Interviewer: This site on an N-acetyltransferase domain-containing protein mixes greasy side chains with amides, hydroxyls and charges, so a binder must cover the former without stranding the latter. Our starting point is a 93-residue minibinder.

Target: MHPDTPFNDALLTFSSTRLDYRPLTPDDWPFFLSLQRDDTVMRFVADPRSDAQRMQDFASRLPPWTPASTRWLCLLISEKHSGQPVGVTGFVMRGEGIAEVGFLLASAFQGQGYGYESLRAICRLAFEGCSLRRLVATVTGGNIASKKTLEKAGFLQEGTLRESYFIGGRWHDDWLFGLLARDSSPES

Starting binder: MRRFRRFRRFDDPRFSDPVQLFDFLFQKIMEILFEIALAIIEKVKNSGSGDDNKDEADKLEKIVLDIYRELWLIHEDNLKKLEKKIKKAEKKR

Structure prediction before any mutation:
């Protein structure tokens, strides 16, 4: 018998204190596009791309997703009390029990602790739901807000790749972060 | 957070790594197909009176997204199959 038990995708719909999370649907395209078009959201992420490239990225993040996927897991973040979309969060598998995390918050929802809250929630999914052992994140040098959010969630800066990323017409450092499952346990 | 972008370039497209080459080619073909699809959608949106054209353009967008979701799933499966075949061929040496 083949031991392929289907991944329980019900794990991909969950909540935190103020936020709800679910996989993307095609109806989320206008919101996803609005994030990609907002320079304040994308400033440390990527230079502007065509809408065709943005749509291709969106399509690659639509379900189904499993831990065997090579595509990003991408969840819509919504505010519980208003139902408004806040941003997206997720990770991509890097092999050997490692995933790379990422998130984007709409500009109207930055600075309210939602980055930290959602990062904690995605870490719980990764470690507890997907049994991963390590999470990594790459932050463009100068993005202090993301650095602080990662450190608050227990990530440690593990390195700097000097002038490794071209964005906004110049080379920037990449700040490399890691978090181990055993260091995120409440029992440790 | 910068990692929600897709691959920006052919990362190590050496001929000795056909899995990465196959993935890169798929990404470039999909980009071209999306450009064509969006151009058609825009033409539909602009070709008539108001609200009916917008509704048809929205329907076309969803159809395009659904088709390309399925293509991504097929591609993922093909990458896994290709990787297995390469490993098998390497063991025959």
């Amino acid at each position: 018998m083949h031991p392929d038990t289907p991944f329980n995708d019900a794990l991909l719909t969950f909540s935190s204190t103020r936020l709800d999370y679910r996989p993307l649907t095609p109806d989320d395209w206008p919101f996803f596009l609005s994030l990609q078009r907002d320079d304040t959201v994308m400033r440390f992420v990527a230079d502007p791309r065509s809408d065709a490239q943005r749509m291709q990225d969106f399509a690659s993040r639509l379900p189904p997703w499993t831990p065997a996927s090579t595509r990003w897991l991408c969840l819509l973040i919504s505010e519980k009390h208003s139902g408004q979309p806040v941003g997206v969060t997720g990770f991509v598998m890097r092999g050997e029990g490692i995933a790379e995390v990422g998130f984007l918050l709409a500009s109207a929802f930055q600075g309210q602790g939602y980055g930290y809250e959602s990062l904690r929630a995605i870490c719980r999914l990764a470690f507890e739901g997907c049994s991963l052992r390590r999470l990594v994140a790459t932050v463009t040098g100068g993005n202090i807000a993301s650095k602080k959010t990662l450190e608050k969630a227990g990530f440690l800066q593990e390195g700097t790749l000097r002038e490794s990323y071209f964005i906004g017409g110049r080379w920037h450092d990449d700040w490399l972060f890691g978090l181990l499952a055993r260091d995120s346990s409440p029992e440790s | 957070m910068r990692r929600f972008r897709r691959f920006r370039r052919f990362d190590d497209p050496r001929f000795s790594d056909p899995v990465q080459l196959f993935d890169f080619l798929f990404q470039k073909i999909m980009e071209i197909l999306f450009e064509i699809a969006l151009a058609i959608i825009e033409k539909v949106k602009n070709s008539g009176s108001g609200d009916d054209n917008k509704d048809e353009a929205d329907k076309l967008e969803k159809i395009v997204l659904d088709i390309y979701r399925e293509l991504w799933l097929i591609h993922e499966d093909n990458l896994k199959k290709l990787e297995k075949k390469i490993k098998k061929a390497e063991k025959k040496r």

What kind of evidence do we have?

Designer: Every structure and every change in binding is computed, not measured. Replacements are always in the binder, and each variant is compared with the parent sequence, the best design up to that point.

Interviewer: Is binding predicted to improve with Phe34Trp and Leu38Val?

Designer: No, it worsens. In the parent, both residues of helix 2 lie against target Ala52 and Met55. The variant has no reliable pose. A larger ring beside a shorter side chain may fit poorly, but their effects cannot be separated.

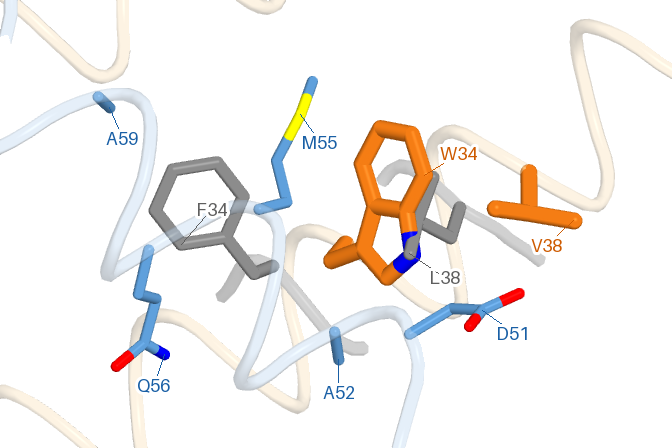
Phe34Trp and Leu38Val near target Ala52 and Met55, with old side chains gray, new ones orange and target residues blue. Here and below, any dashes link polar atoms that lie close in one sampled model; the text goes by what most predictions agree on, which may be fewer bonds.

Interviewer: True or false: Gln27Glu with Leu38Ile would outperform the parent sequence.

Designer: False, it is predicted to underperform. Gln27 hydrogen-bonds to target Gln56, and Leu38 covers target Asp51, Ala52 and Met55. With the pose now uncertain, either the added charge or the altered branching could be responsible.

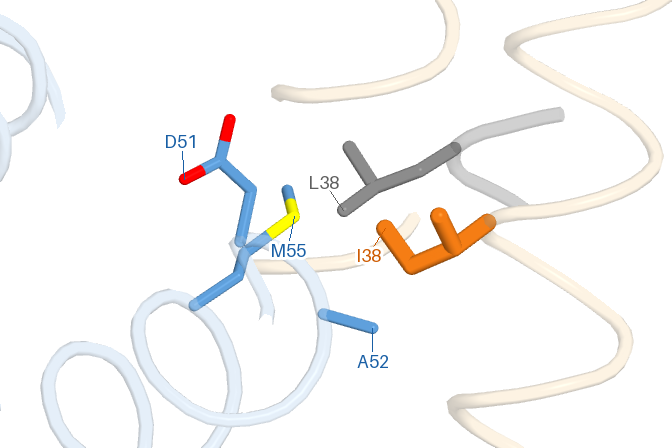
Leu38Ile beside target Asp51, Ala52 and Met55.

Interviewer: Summarise the consequence of Trp72Tyr.

Designer: Greatly enhanced predicted binding, so this becomes the parent. In helix 3, tryptophan rests on target Gln56, Ala59, Ser60 and Arg71. Tyrosine keeps Ser60 and hydrogen-bonds to Gln56 as the pose shifts. A smaller ring bearing a hydroxyl seems to suit this polar spot.

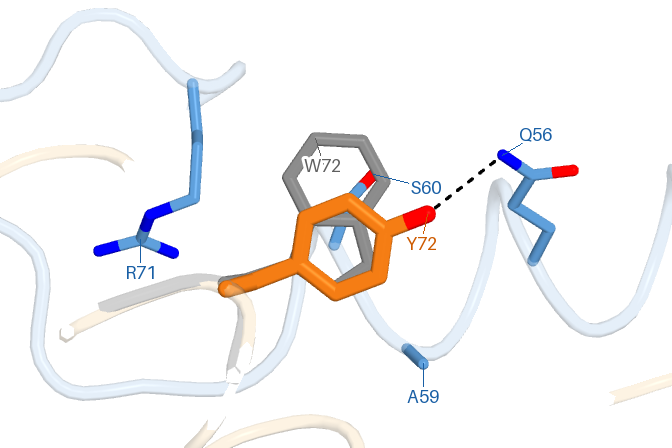
Trp72Tyr with target Gln56, Ala59, Ser60 and Arg71.

Interviewer: True or false: Phe4Leu with Asp66Arg weakens binding.

Designer: False; predicted binding barely shifts, and the parent stays. In the N-terminal loop, position 4 trades contact with target Arg94 for a brush against Arg61, while Arg66 settles on target Pro26, which aspartate only grazes.

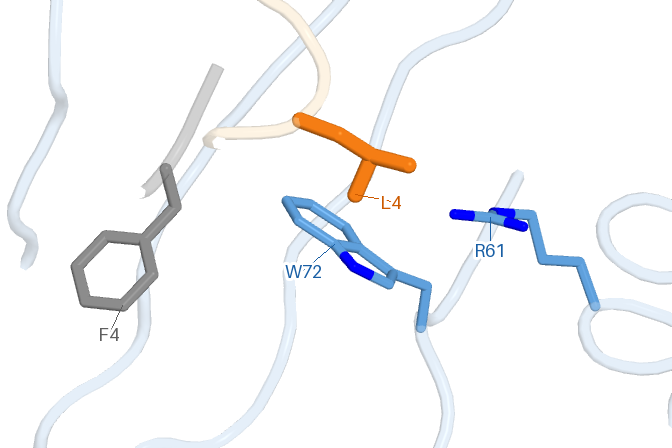
Phe4Leu near target Arg61 and Trp72, with the old binder overlaid on the new pose.

Interviewer: Does the binder do better with Phe7Leu and Leu65Ile?

Designer: No, it is predicted to do worse. Neither residue at position 7 touches the target steadily. Ile65, in helix 3, keeps target Trp29, Met55 and Phe58 but loses Pro26 and Ala59. That thinner coverage may matter, though the pairing leaves it uncertain.

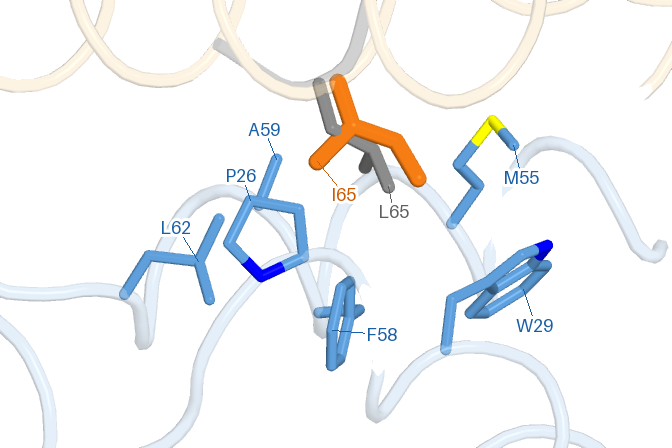
Leu65Ile among target Pro26, Trp29, Met55, Phe58 and Ala59.

Interviewer: Would Arg3Asn with Tyr72Lys outperform the parent?

Designer: No, it is expected to fall far short. The parent has Arg3 against target Tyr165 and Tyr72 bonded to target Gln56; the variant has no dependable pose. Flexible, charged lysine may substitute badly for a ring, but Arg3Asn could contribute.

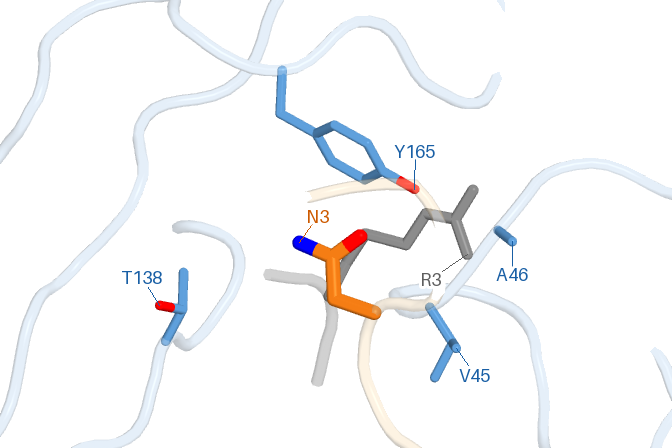
Arg3Asn near target Val45, Thr138 and Tyr165.

Interviewer: What follows from Leu73Ile with Glu76Lys?

Designer: Sharply reduced predicted binding. Leu73 lies on target Pro64, while Glu76 hydrogen-bonds to target Thr70 and forms a salt bridge with Arg71. No convincing pose emerges. Lysine would put like charges together, a plausible cause that this pair cannot isolate.

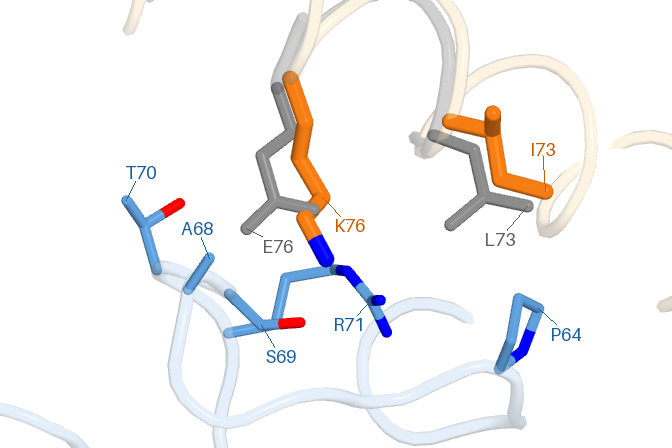
Glu76Lys and Leu73Ile near target Pro64, Thr70 and Arg71, with the variant overlaid on the earlier pose.

Interviewer: True or false: Phe7Leu with Phe34Leu makes a weaker binder.

Designer: False, it is predicted to be stronger, and both carry forward. Leu34 retains target Ala52, Met55 and Gln56 but gives up Ala59. The pose shifts, and binder Phe4 gains target Arg61 and Val88. A smaller side chain may let the helix settle better, although Leu7, still without steady contact, could help indirectly.

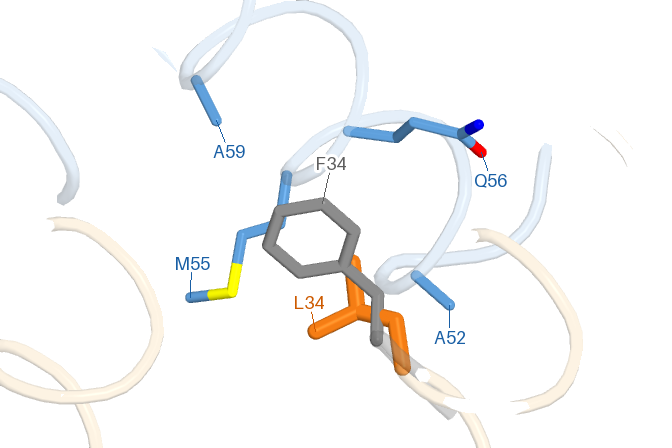
Phe34Leu with target Ala52, Met55, Gln56 and Ala59.

Interviewer: Is binding better with Met1Ser and Phe4Ser?

Designer: No, the prediction is about the same, so the parent stands. Met1's backbone hydrogen bonds to target Asn143 and Ser146 disappear, as does Phe4's broad packing, including on target Trp72 and Phe103. Apparently these loop contacts contribute little.

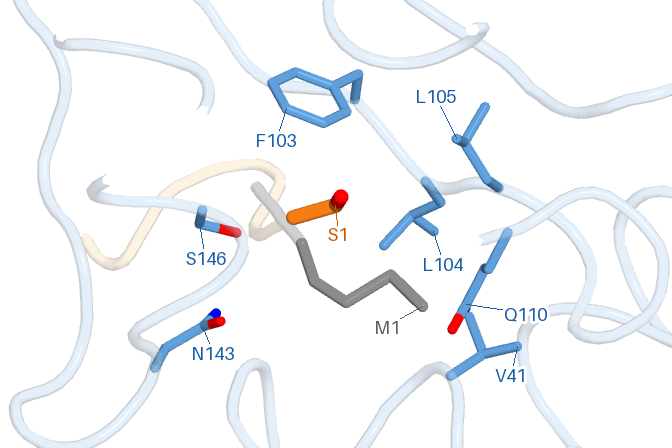
Met1Ser near target Phe103, Gln110, Asn143 and Ser146.

Interviewer: True or false: Leu73Glu would beat the parent.

Designer: False, it is predicted to do far worse. Glutamate still lies on target Pro64, but the pose moves and binder Arg3 loses its salt bridge to target Asp174. A carboxylate is probably costly against proline's nonpolar ring.

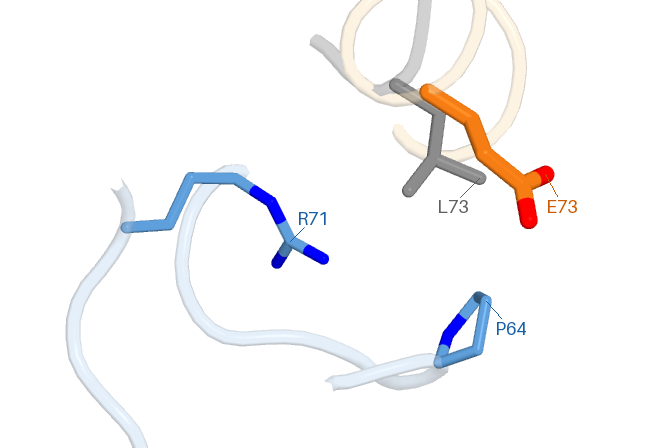
Leu73Glu beside target Pro64 and Arg71.

Interviewer: Summarise the effect of Arg5Val with Leu38His.

Designer: Much reduced predicted binding. Arg5, in helix 1, only skims the target, whereas Leu38 covers target Ala52 and Met55. Polar histidine may suit that patch poorly, but without a trustworthy pose or separate variants, this is conjecture.

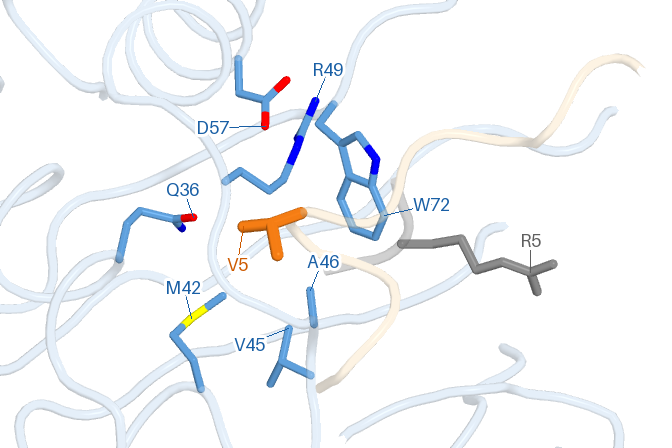
Arg5Val near target Val45, Asp57 and Trp72, with the variant overlaid on the earlier pose.

Interviewer: Do Asp11Tyr and Leu65Ile weaken binding?

Designer: No, predicted binding strengthens, and this is the new parent. Loop position 11 makes no steady contact either way, and Ile65 touches the same target residues as leucine: Pro26, Trp29, Met55 and Phe58. Binder Arg2 gains a salt bridge to target Asp174, but the replaced residues' contacts don't explain the improvement. Leu65Ile also appears in an earlier, poorer variant, so context seems to matter.

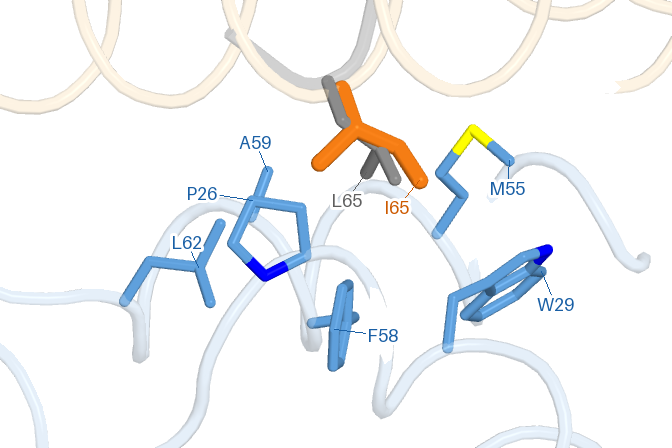
Leu65Ile among target Pro26, Trp29, Met55 and Phe58.

Interviewer: Does Arg3Pro with Asp66Arg bind better?

Designer: No, it is modelled as about the same and is set aside. Arg3 touches target Val101 and Gly102; proline keeps Gly102 and adds Val45, Phe103 and Leu104. Arg66 again reaches target Pro26. The extra contacts bring no evident benefit.

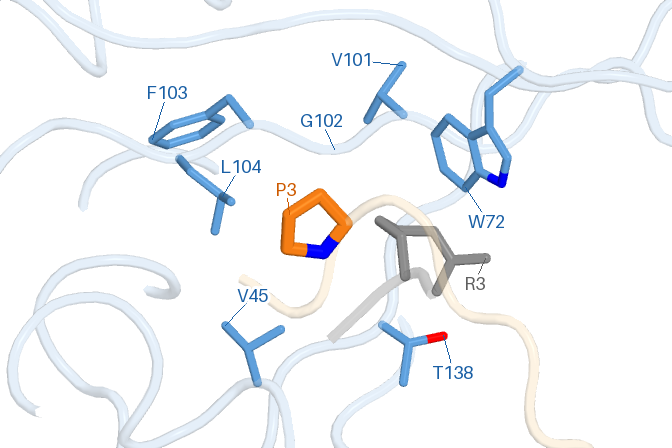
Arg3Pro near target Val45, Val101, Gly102, Phe103 and Leu104.

Interviewer: True or false: Glu61Asp with Leu73Glu would outperform the parent.

Designer: False, it is predicted to underperform badly. In helix 3, the shorter Asp61 loses glutamate's hydrogen bond to target Trp29 and its contact with Met55. Glu73 hardly reaches target Pro64. Since Leu73Glu is damaging alone, Glu61Asp's share is unclear.

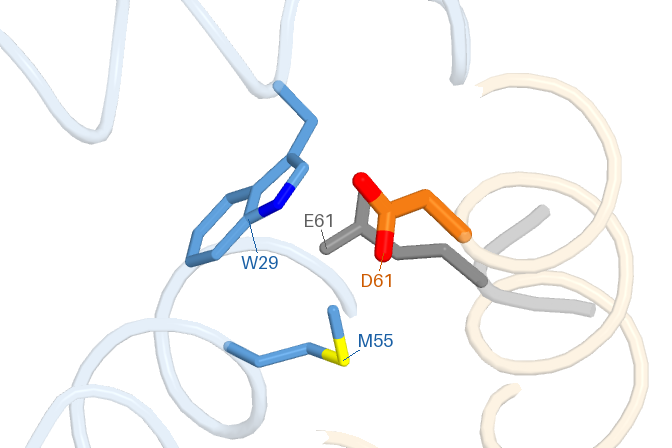
Glu61Asp beside target Trp29 and Met55.

Interviewer: What is the consequence of Leu38Phe with Tyr68Pro?

Designer: Reduced predicted binding. Phe38 adds target Trp29 to leucine's contacts, but binder Glu61 loses its packing and Lys62 its salt bridge to target Asp27. Position 68 scarcely touches the target with either residue. The ring may crowd its neighbours, or proline may distort helix 3.

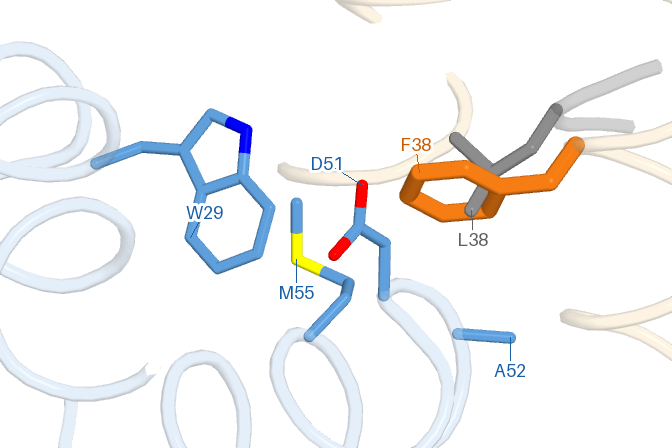
Leu38Phe with target Trp29, Asp51, Ala52 and Met55.

Interviewer: True or false: Glu31Leu makes a weaker binder.

Designer: False; predicted binding hardly moves, and the parent remains. Helix 2 exchanges a hydrogen bond to target Gln53 for wider packing on Ala52, Gln53 and Gln56, perhaps an even trade.

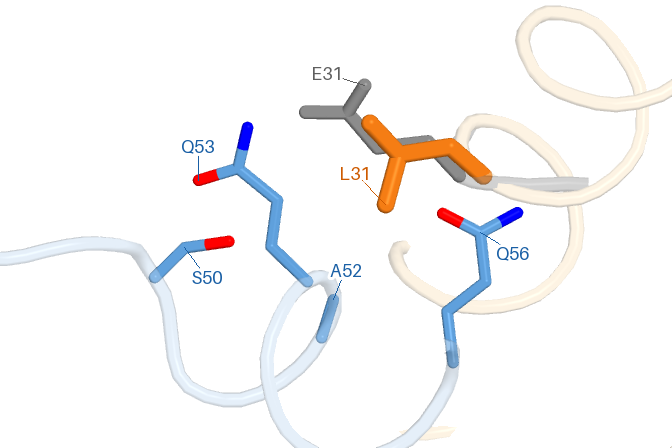
Glu31Leu near target Ala52, Gln53 and Gln56.

Interviewer: Is binding improved by Phe4Leu with Arg93Gln?

Designer: No, the prediction is much the same, so neither is kept. Leu4 only brushes target Arg61, giving up phenylalanine's contacts with target Trp72 and Leu104. The C-terminal position 93 has no lasting contact before or after. Again Phe4 looks dispensable.

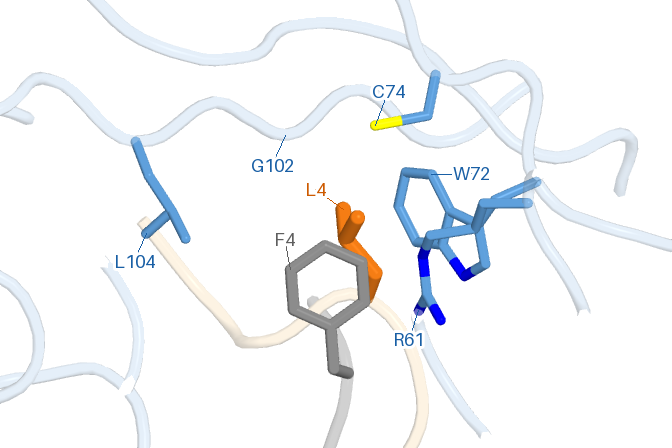
Phe4Leu near target Arg61, Trp72 and Leu104.

Interviewer: Would Glu76Gln outperform the parent?

Designer: No, it is predicted to underperform. Glutamine barely reaches target Thr70, losing the hydrogen bonds there and the salt bridge to Arg71. Because the two side chains are similar in size, the negative charge is probably what counts.

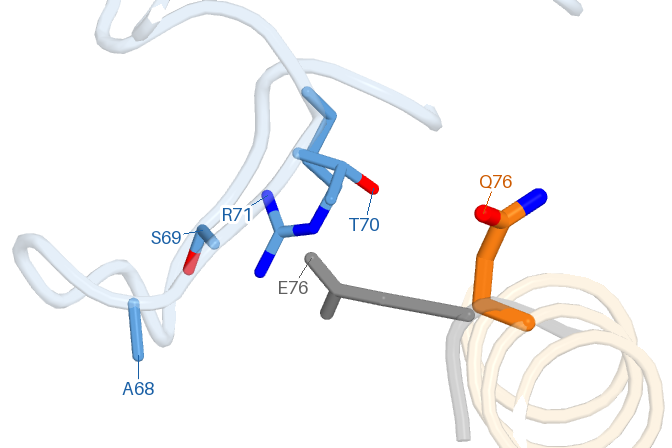
Glu76Gln beside target Ser69, Thr70 and Arg71.

Interviewer: Which design comes out best overall?

Designer: The one carrying Phe7Leu, Asp11Tyr, Phe34Leu, Leu65Ile and Trp72Tyr. It has a confidently modelled interface and is predicted to bind far better than the start.

Final binder: MRRFRRLRRFYDPRFSDPVQLFDFLFQKIMEILLEIALAIIEKVKNSGSGDDNKDEADKLEKIVIDIYRELYLIHEDNLKKLEKKIKKAEKKR

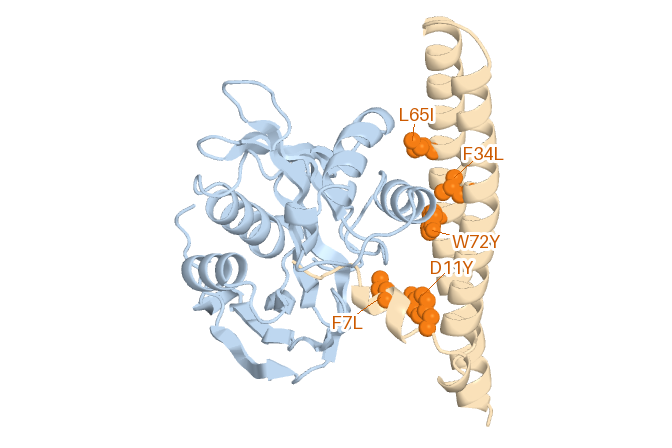
The final complex, with the target pale blue, the binder pale orange and side chains that differ from the start as orange spheres.

Interviewer: What does this target want from a binder?

Designer: The predictions favor an interface carried by helices 2 and 3. Single replacements give the clearest guidance: tyrosine at 72 to hydrogen-bond with target Gln56, nonpolar leucine at 73 on target Pro64, and glutamate at 76 for target Thr70 and Arg71. Paired replacements suggest medium-sized aliphatic side chains around target Met55, with leucine at 34 and 38 and, depending on context, isoleucine or leucine at 65. Position 31 accepts glutamate or leucine, and the N-terminal loop tolerates several changes despite its many contacts.

The predictions argue against an acid at 73 and against removing the negative charge at 76. Less certainly, they disfavor lysine at 72, proline within helix 3 and replacing Leu38.